# A nanobody against an archaeal CBS domain-containing protein

Glu87 of the target sits on a helix between two other acidic residues, Glu86 and Glu90. Further along, the surface turns to small, greasy Val91 and Ala94, then to positively charged Arg95. Beside the helix, loops offer Met78, Ile79 and Ala80, acidic Asp82 and Asp84, and exposed backbone. What does a binder need to hold such a mixed surface?

The target is a CBS domain-containing protein from Candidatus Aenigmatarchaeota archaeon, and the binder is a nanobody, numbered sequentially along its chain. Structures and outcomes alike are computed, not measured: each change in binding reflects how a structure prediction model rates that variant's interface.

Target sequence: MQVKDVMVPEVKTIAPAATIRQAAQVMKQFHIGSLIVVDKAKLAGIVTDRDILEKVVAPGSVAAKVKVADIMTKKVVMIAPDADVEEAAEVMVARKIKKLPVVEDNSLVGIVTATDICASEPRLMEQISELFQVGKKKVMAG

Starting nanobody, the first parent sequence: DVQLQASGGGSVQAGGSLRLSCVASQNILKDAVVGWYRQVPGSQRERVALIVDDKTFYAGSVEGRFTISRDNAKNSIYLQMNNLKPEDSAVYYCRAYYGSDYWGQGTQVTVSS

Co-folded model of the target and the binder:
Amino acid sequence: MQVKDVMVPEVKTIAPAATIRQAAQVMKQFHIGSLIVVDKAKLAGIVTDRDILEKVVAPGSVAAKVKVADIMTKKVVMIAPDADVEEAAEVMVARKIKKLPVVEDNSLVGIVTATDICASEPRLMEQISELFQVGKKKVMAG
Amino acid sequence: DVQLQASGGGSVQAGGSLRLSCVASQNILKDAVVGWYRQVPGSQRERVALIVDDKTFYAGSVEGRFTISRDNAKNSIYLQMNNLKPEDSAVYYCRAYYGSDYWGQGTQVTVSS
């Protein structure tokens, strides 16, 4: 089973030149906590509601005057659409992340989540479970 | 425009060892997900080993026998294969992924009984 078989191809994106106010409005409208930042079809970064809280709201900055490019994370962990779902799970566990942009030839083609993988391949639940078990002692050494 | 050149394959007796090497033409490996895959004619390609940052992952069939490593200064990925078995015979391919896929041309490993 490949990432492209379980990914969501419609991804909410935003331009790097957009304001943080605009980013927050998209997050509110679609009930999402992160946006993939895309510049002319190419992946440029990711911005989250936590970024907005920590880098804009807490410092007292004006969201309409701050650009997405000013606060976004530029080094984004990605996965290929033809990767198997086991590889995606290993990347998620290694990087401690629950969502991966799916990128082919530097173009965003979808997003895959730990939840999507577990729904499609329940046997991977044990491998992925530590992403959801923050604060519990581990039973097995790795 | 990145090219991967795989080498180090050959013929060995069961129980033997080989070390595969893969050299990238550009300095991209430090940020890439890198791995080794193998394919027997008529079968699907199988993931053998993977590096994500400083963590390594192995197929169950090779765990404890194979070790993947990376040397970013030499733009190289390695696969040390110990205690080889006839079922390890395949064409081995290195892969690097960073927004685009880059594949080596393959190197044949043949393990005799």
């Amino acid at each position: 089973m490949q990432v492209k078989d379980v990914m969501v191809p419609e991804v909410k994106t935003i331009a790097p030149a957009a304001t943080i106010r605009q980013a927050a409005q998209v997050m509110k409208q679609f009930h999402i906590g992160s946006l993939i930042v895309v510049d002319k079809a190419k992946l440029a970064g990711i911005v989250t509601d936590r970024d907005i809280l920590e880098k804009v709201v807490a410092p007292g900055s004006v969201a309409a005057k701050v650009k997405v490019a000013d606060i976004m994370t530029k080094k984004v962990v990605m996965i290929a659409p033809d990767a198997d779902v086991e590889e995606a799970a290993e990347v998620m566990v290694a990087r401690k992340i629950k969502k991966l942009p799916v990128v082919e030839d530097n173009s965003l083609v979808g997003i895959v989540t730990a939840t999507d993988i577990c729904a499609s391949e329940p046997r991977l639940m044990e491998q992925i479970s530590e992403l959801f078990q923050v604060g519990k002692k581990k039973v097995m050494a790795g | 425009d990145v090219q991967l050149q795989a080498s180090g394959g050959g013929s060995v007796q069961a129980g033997g060892s080989l070390r595969l090497s893969c050299v990238a033409s550009q300095n991209i490996l430090k940020d890439a997900v890198v791995g080794w895959y193998r394919q027997v004619p008529g079968s699907q390609r199988e993931r053998v080993a993977l590096i994500v940052d400083d963590k390594t992952f192995y197929a169950g069939s090779v765990e404890g026998r194979f070790t993947i490593s990376r040397d970013n200064a030499k733009n190289s990925i390695y696969l040390q294969m110990n205690n080889l078995k006839p079922e390890d015979s395949a064409v081995y391919y290195c892969r690097a992924y960073y927004g685009s896929d880059y594949w080596g041309q393959g190197t044949q490993v043949t393990v005799s009984s």

## Tyr97 to Gly, Tyr98 to Phe, Asp101 to Ser

What happens when these three CDR3 mutations are made together?

Prediction: the variant is much less likely to bind, by the model, and the parent sequence stays as it was. In the parent, binder Tyr97 lies against target Met78, Ile79 and Ala80 and hydrogen-bonds to the backbone of Ile79 and Val103. Tyr98 rests on Met78, while Asp101 sits near the like-charged Asp82. The variant has no reliable placement on the target. Glycine has no side chain to replace Tyr97's contacts, which probably hurts, though the three effects cannot be separated.

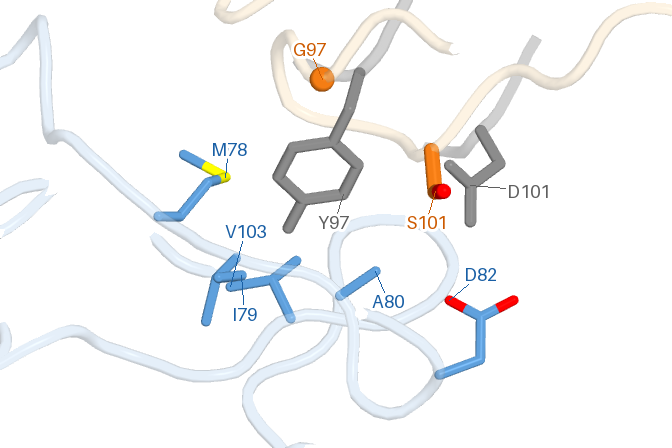
Close-up of Tyr97 to Gly and Asp101 to Ser, old side chains gray and new ones orange, with target Met78, Ile79, Ala80, Asp82 and Val103 in blue. These views use one predicted model apiece and draw its polar contacts as dashes; some don't hold up in repeat predictions, and the text doesn't count them.

## Asp31 to Ser, Arg95 to Lys, Tyr97 to Leu

How does the binder fare with one mutation in CDR1 and two in CDR3?

Prediction: binding is strongly weakened, and the parent sequence is kept. Binder Asp31 pairs with target Lys75, and binder Arg95 forms salt bridges with Asp82 and Glu87. The model cannot settle on a pose for the variant, so no replacement contacts can be read. Serine lacks the charge that Asp31 offers Lys75, and leucine cannot form Tyr97's hydrogen bonds. Either loss may contribute.

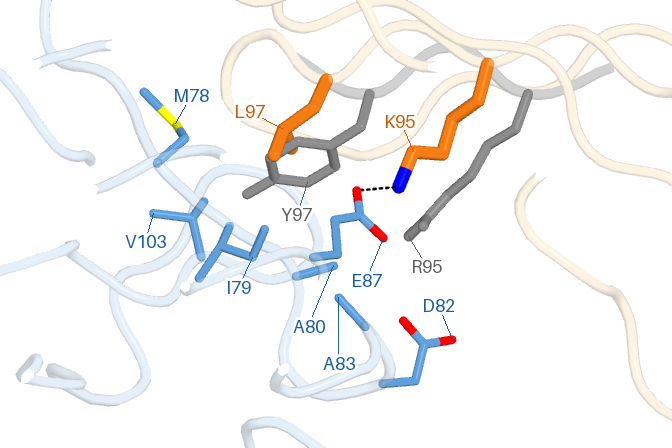
Close-up of Tyr97 to Leu and Arg95 to Lys, with target Met78, Ile79, Ala80, Asp82, Ala83, Glu87 and Val103.

## Asp101 to Ser

What does this single CDR3 mutation do on its own?

Prediction: the mutation is beneficial, and it is carried forward into the parent sequence. Asp101 places a negative charge close to target Asp82; Ser101 is neutral and only grazes Ala80. Relief of that repulsion is the likely reason. The gain comes even though binder Arg95 loses its salt bridge with Glu87, keeping the one with Asp82.

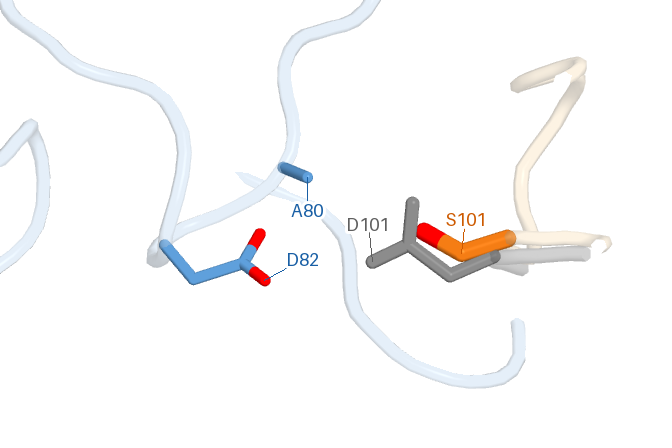
Close-up of Asp101 to Ser, with target Ala80 and Asp82.

## Leu50 to Trp, Asp53 to Thr, Gly99 to Gln

Can two CDR2 mutations and one in CDR3 improve on the new parent?

Prediction: the complex is severely destabilized, and the parent sequence is unchanged. Leu50 lies against target Glu87; Trp50 instead contacts and hydrogen-bonds to Glu90. Asp53 has a salt bridge with target Arg95, which Thr53 reduces to a hydrogen bond. Gly99 exchanges its backbone pairing with Asn106 for a side-chain bond to the backbone of Lys74. The whole pose moves: Phe57 loses Ala94, while the backbone of Asp31 gains a bond to target Arg95. Losing the charge pair at position 53 may be part of the cost.

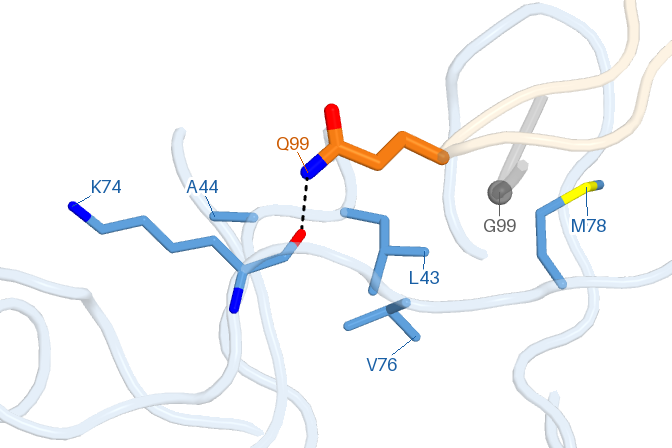
Close-up of Gly99 to Gln, the old binder laid onto the new pose, with target Leu43, Ala44, Lys74, Val76 and Met78.

## Leu50 to Val

What if position 50, in CDR2, changes alone?

Prediction: binding is weaker, so leucine remains in the parent sequence. Both residues rest on target Glu87, and no other contact change stands out. Valine is smaller than leucine and may cover the surface less well, but the contacts alone do not settle the matter.

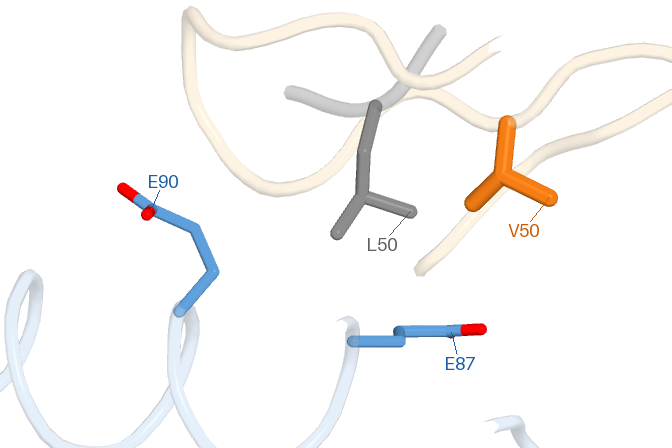
Close-up of Leu50 to Val, with target Glu87 and Glu90.

## Val33 to Ile, Lys55 to Ala

Does enlarging a CDR1 side chain while shortening one in CDR2 matter?

Prediction: the pair is close to neutral, and neither mutation is carried forward. Val33 makes only slight contact with target Glu87, Val91 and Arg95, whereas Ile33 sits firmly against Val91. In the other direction, Lys55 covers Ala94 and Ala55 scarcely reaches it. Tyr98 also gains contact with Met78. Gains and losses may simply offset each other.

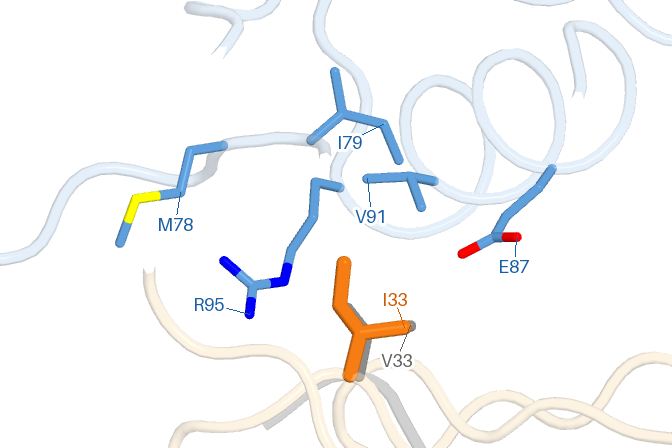
Close-up of Val33 to Ile, with target Met78, Ile79, Glu87, Val91 and Arg95.

## Lys55 to Pro, Phe57 to Glu, Tyr97 to Val

How does the model judge two CDR2 mutations combined with one in CDR3?

Prediction: this variant is far less likely to bind, and the parent sequence stands. Phe57 normally covers target Glu90 and Ala94, beside Lys55 on Ala94. With all three mutations, the predicted position of the binder becomes unreliable. Glutamate at 57 would bring a negative charge toward acidic Glu90, a plausible source of trouble, but the loss of Tyr97 is mixed in with it.

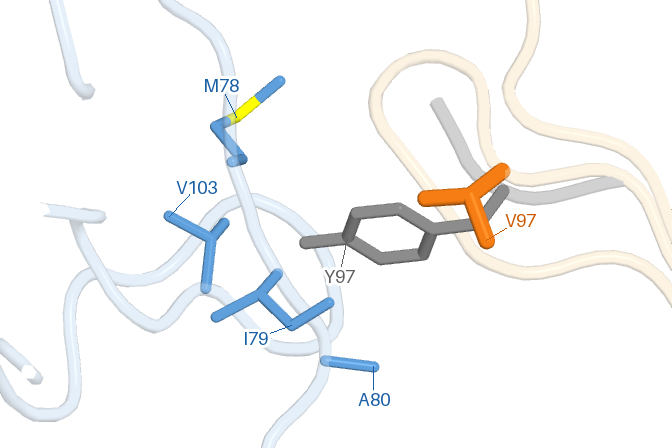
Close-up of Tyr97 to Val, the variant laid onto the earlier design's pose, with target Met78, Ile79, Ala80 and Val103.

## Asp31 to Glu, Val33 to Tyr, Tyr97 to Leu

What follows from two CDR1 mutations and leucine at position 97?

Prediction: the combination is strongly deleterious, and none of it is kept. Asp31 now only brushes target Arg95, and Val33 touches its neighbors lightly, so Tyr97 has the most contacts to lose. The variant yields no dependable pose. Leucine is greasy enough for Met78 and Ile79 but cannot hydrogen-bond to the backbone, which may explain part of the drop.

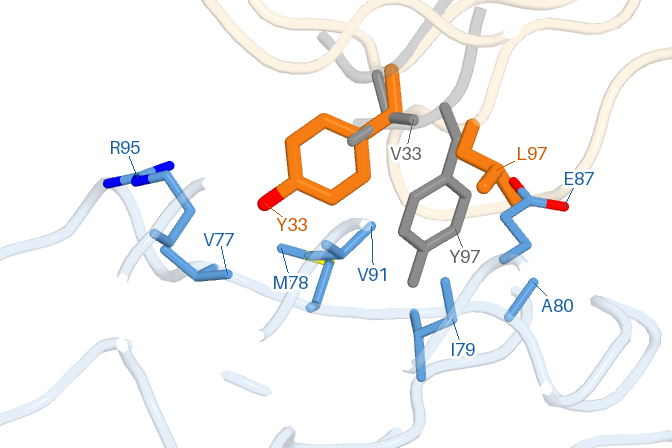
Close-up of Tyr97 to Leu and Val33 to Tyr, with target Val77, Met78, Ile79, Ala80, Glu87, Val91 and Arg95.

## Phe57 to Leu, Tyr97 to Thr

Can the interface do without an aromatic ring at both positions?

Prediction: binding is much weaker, and the parent sequence does not change. Phe57 covers Glu90 and Ala94 on the target helix, while Tyr97 serves the loops. Once both are replaced, the docking becomes uncertain. Threonine keeps a hydroxyl but is much smaller than tyrosine, so lost contact area is a reasonable suspect. Leucine at 57 may add to it.

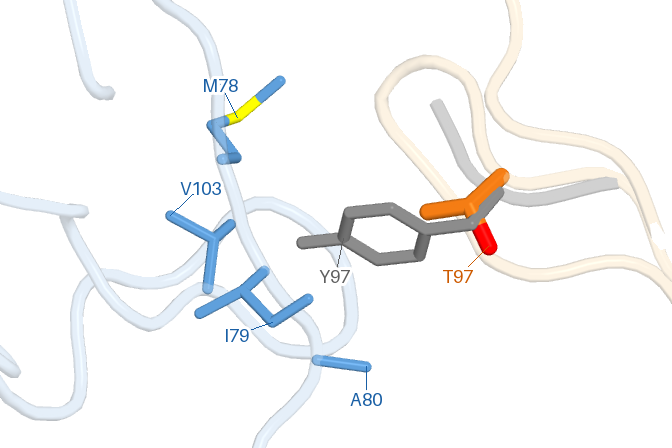
Close-up of Tyr97 to Thr, the variant laid onto the earlier design's pose, with target Met78, Ile79, Ala80 and Val103.

## Asp31 to Glu, Phe57 to Trp, Arg95 to Tyr

What if Tyr97 stays and three other positions change?

Prediction: the complex is heavily destabilized, and the parent sequence is retained. Binder Arg95 holds a salt bridge with target Asp82, and the variant finds no trustworthy pose. Tyrosine carries no positive charge to pair with that aspartate, a likely contributor, although the CDR1 and CDR2 mutations could matter as well.

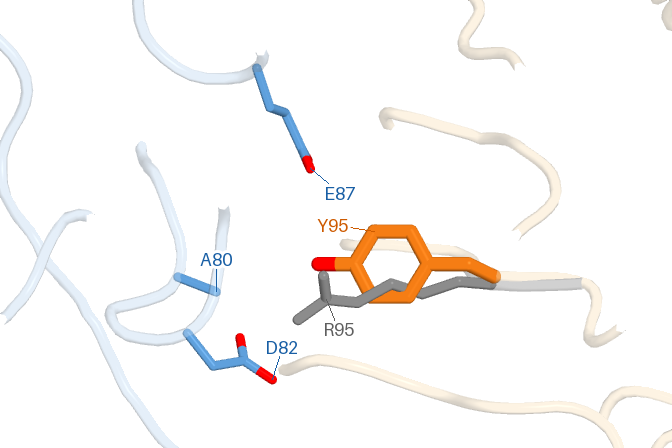
Close-up of Arg95 to Tyr, the variant laid onto the earlier design's pose, with target Ala80, Asp82 and Glu87.

## Asp31 to Glu, Tyr97 to Met

Does a longer acid in CDR1 pair well with methionine in CDR3?

Prediction: the variant is less likely to bind, and both mutations are dropped. Glu31 gains contact and a salt bridge with target Lys75, plus a backbone hydrogen bond to target Arg95. Met97 still covers Met78 and Ile79 but loses Ala80 and both hydrogen bonds. Elsewhere, Tyr37 gains contact with Glu87, while Arg47 loses Asp84, Leu50 loses Glu87 and Gly99 loses Asn106. Methionine's inability to replace tyrosine's hydrogen bonds probably outweighs the new charge pair.

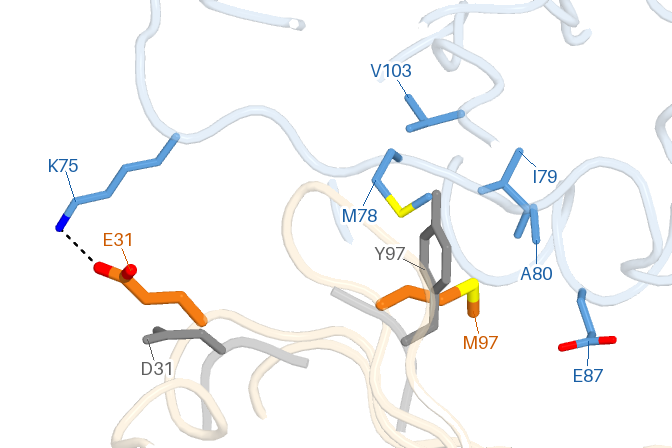
Close-up of Tyr97 to Met and Asp31 to Glu, with target Lys75, Met78, Ile79, Ala80, Glu87 and Val103.

## Leu50 to Tyr, Phe57 to Lys, Tyr97 to Ile

How do two CDR2 mutations and isoleucine at 97 score together?

Prediction: binding is weakened, and the parent sequence holds. Tyr50 covers both Glu87 and Glu90, and Lys57 stays on Glu90 but leaves Ala94. Ile97 touches Ile79, Ala80 and Ala83, without Met78 or the hydrogen bonds. Around them, Arg47 swaps its salt bridge with Glu90 for one with Glu87, Val52 moves from Ala94 and target Arg95 to Glu90, and binder Arg95 gains a bond to Asp82's backbone. Isoleucine cannot hydrogen-bond through its side chain, which may cost more than these gains return.

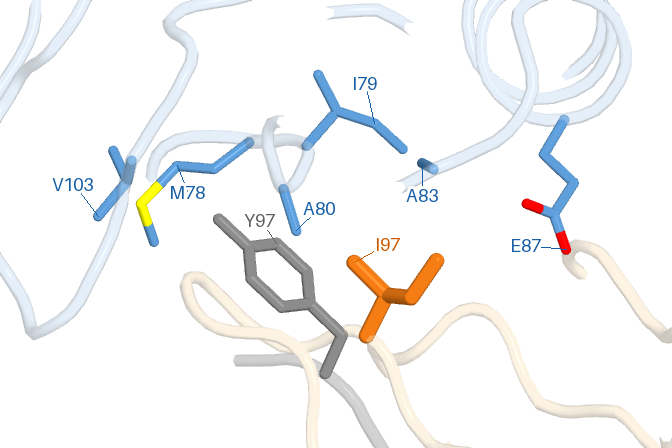
Close-up of Tyr97 to Ile, with target Met78, Ile79, Ala80, Ala83, Glu87 and Val103.

## Val33 to Trp, Ser101 to Leu

Is there room for larger side chains in CDR1 and CDR3?

Prediction: the pair is highly deleterious, and neither mutation is adopted. Val33 and Ser101 both touch the target only lightly in the parent, yet replacing them leaves the model without a convincing pose. Tryptophan is far bulkier than valine and may not fit, but leucine at 101 could share the blame.

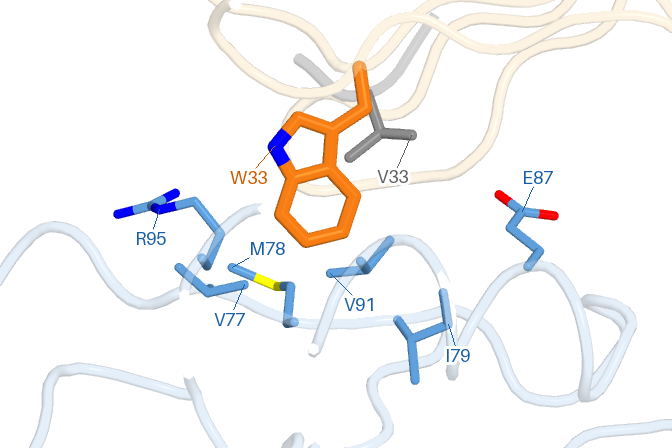
Close-up of Val33 to Trp, with target Val77, Met78, Ile79, Glu87, Val91 and Arg95.

## Leu50 to Tyr, Phe57 to Tyr, Tyr97 to Phe

What if position 97 keeps its ring but loses its hydroxyl, while two CDR2 residues become tyrosine?

Prediction: predicted binding falls sharply, and the parent sequence remains. Phenylalanine could still cover Met78, Ile79 and Ala80, but it cannot hydrogen-bond to the backbone of Ile79 and Val103. That loss may matter, though no steady pose emerges and the CDR2 mutations cloud the comparison.

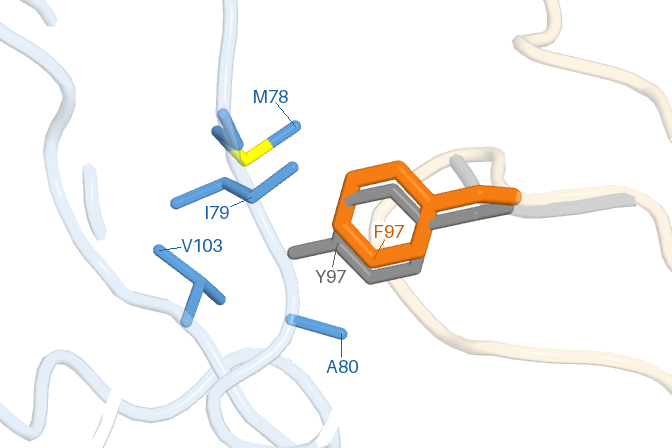
Close-up of Tyr97 to Phe, the variant laid onto the earlier design's pose, with target Met78, Ile79, Ala80 and Val103.

## Leu29 to Phe, Leu50 to Ile, Ser100 to Thr

What do these three modest mutations, one in each CDR, do together?

Prediction: the complex is stabilized, and all three join the parent sequence. Ile50 covers Glu90 as well as Glu87, and Thr100 hydrogen-bonds to Asp105 where Ser100 bonds to Asn106. Residue 29 has no steady target contact before or after. The wider contact at 50 may help, but the gain belongs to the set.

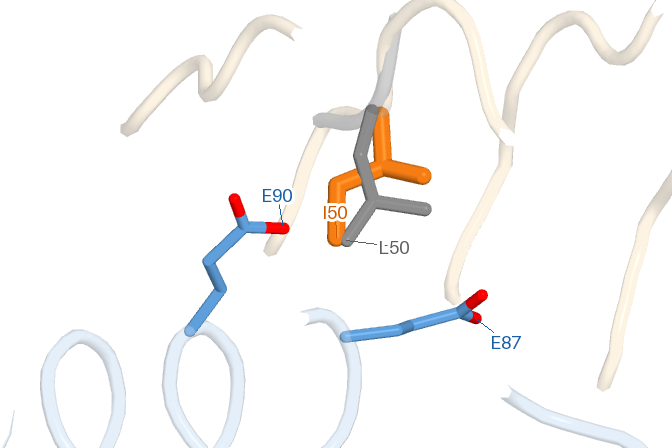
Close-up of Leu50 to Ile, with target Glu87 and Glu90.

## Ala32 to Gly, Val34 to Ala

Can trimming two CDR1 residues that do not steadily touch the target change anything?

Prediction: binding is strengthened, and both mutations are carried forward. Neither position gains a target contact. Elsewhere, Tyr97 adds a hydrogen bond to the backbone of Ala80 and Tyr98 gains one to that of Val76, while Val52 loses Val91. The new bonds fit the improvement, but the contacts do not show how the trimming produces them.

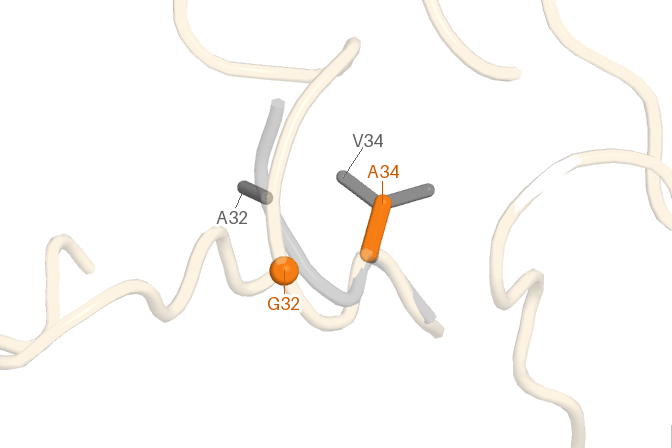
Close-up of Ala32 to Gly and Val34 to Ala, with no target residue close enough to be drawn.

## The best design

Which sequence ends up on top? It is this last variant, predicted to bind far better than the starting nanobody. It combines Asp101 to Ser, Leu29 to Phe, Leu50 to Ile, Ser100 to Thr, Ala32 to Gly and Val34 to Ala.

Final sequence: DVQLQASGGGSVQAGGSLRLSCVASQNIFKDGVAGWYRQVPGSQRERVAIIVDDKTFYAGSVEGRFTISRDNAKNSIYLQMNNLKPEDSAVYYCRAYYGTSYWGQGTQVTVSS

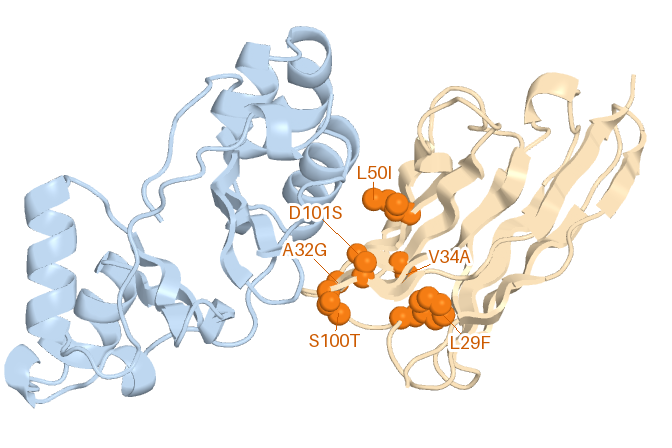
The whole final complex, target pale blue and binder pale orange, with side chains that differ from the start as orange spheres.

## What this target wants from a binder

Which positions carry the interface? The predictions favor tyrosine at 97, whose ring covers Met78, Ile79 and Ala80 while its side chain hydrogen-bonds to nearby backbone. Every replacement tried there, large or small, appears in a weaker variant, though always alongside other mutations. Arginine at binder position 95 suits Asp82; lysine and tyrosine appear only in much weaker combinations.

What suits the helix? Phenylalanine at 57 covers Glu90 and Ala94, and no substitute appears in a successful variant. Position 50 favors a mid-sized greasy residue: valine alone is worse, while isoleucine belongs to an improved set. Asp53 offers a charge partner for target Arg95, and framework Arg47 meets the acidic residues, although Arg47 is never tested.

What should be avoided? The clearest lesson is negative charge near Asp82, since Asp101 to Ser helps by itself. Bulky aromatic residues at 33 look risky, while isoleucine there is tolerated together with alanine at 55. Finally, residues away from the target deserve attention too, because trimming 32 and 34 together is predicted to help without any direct contact.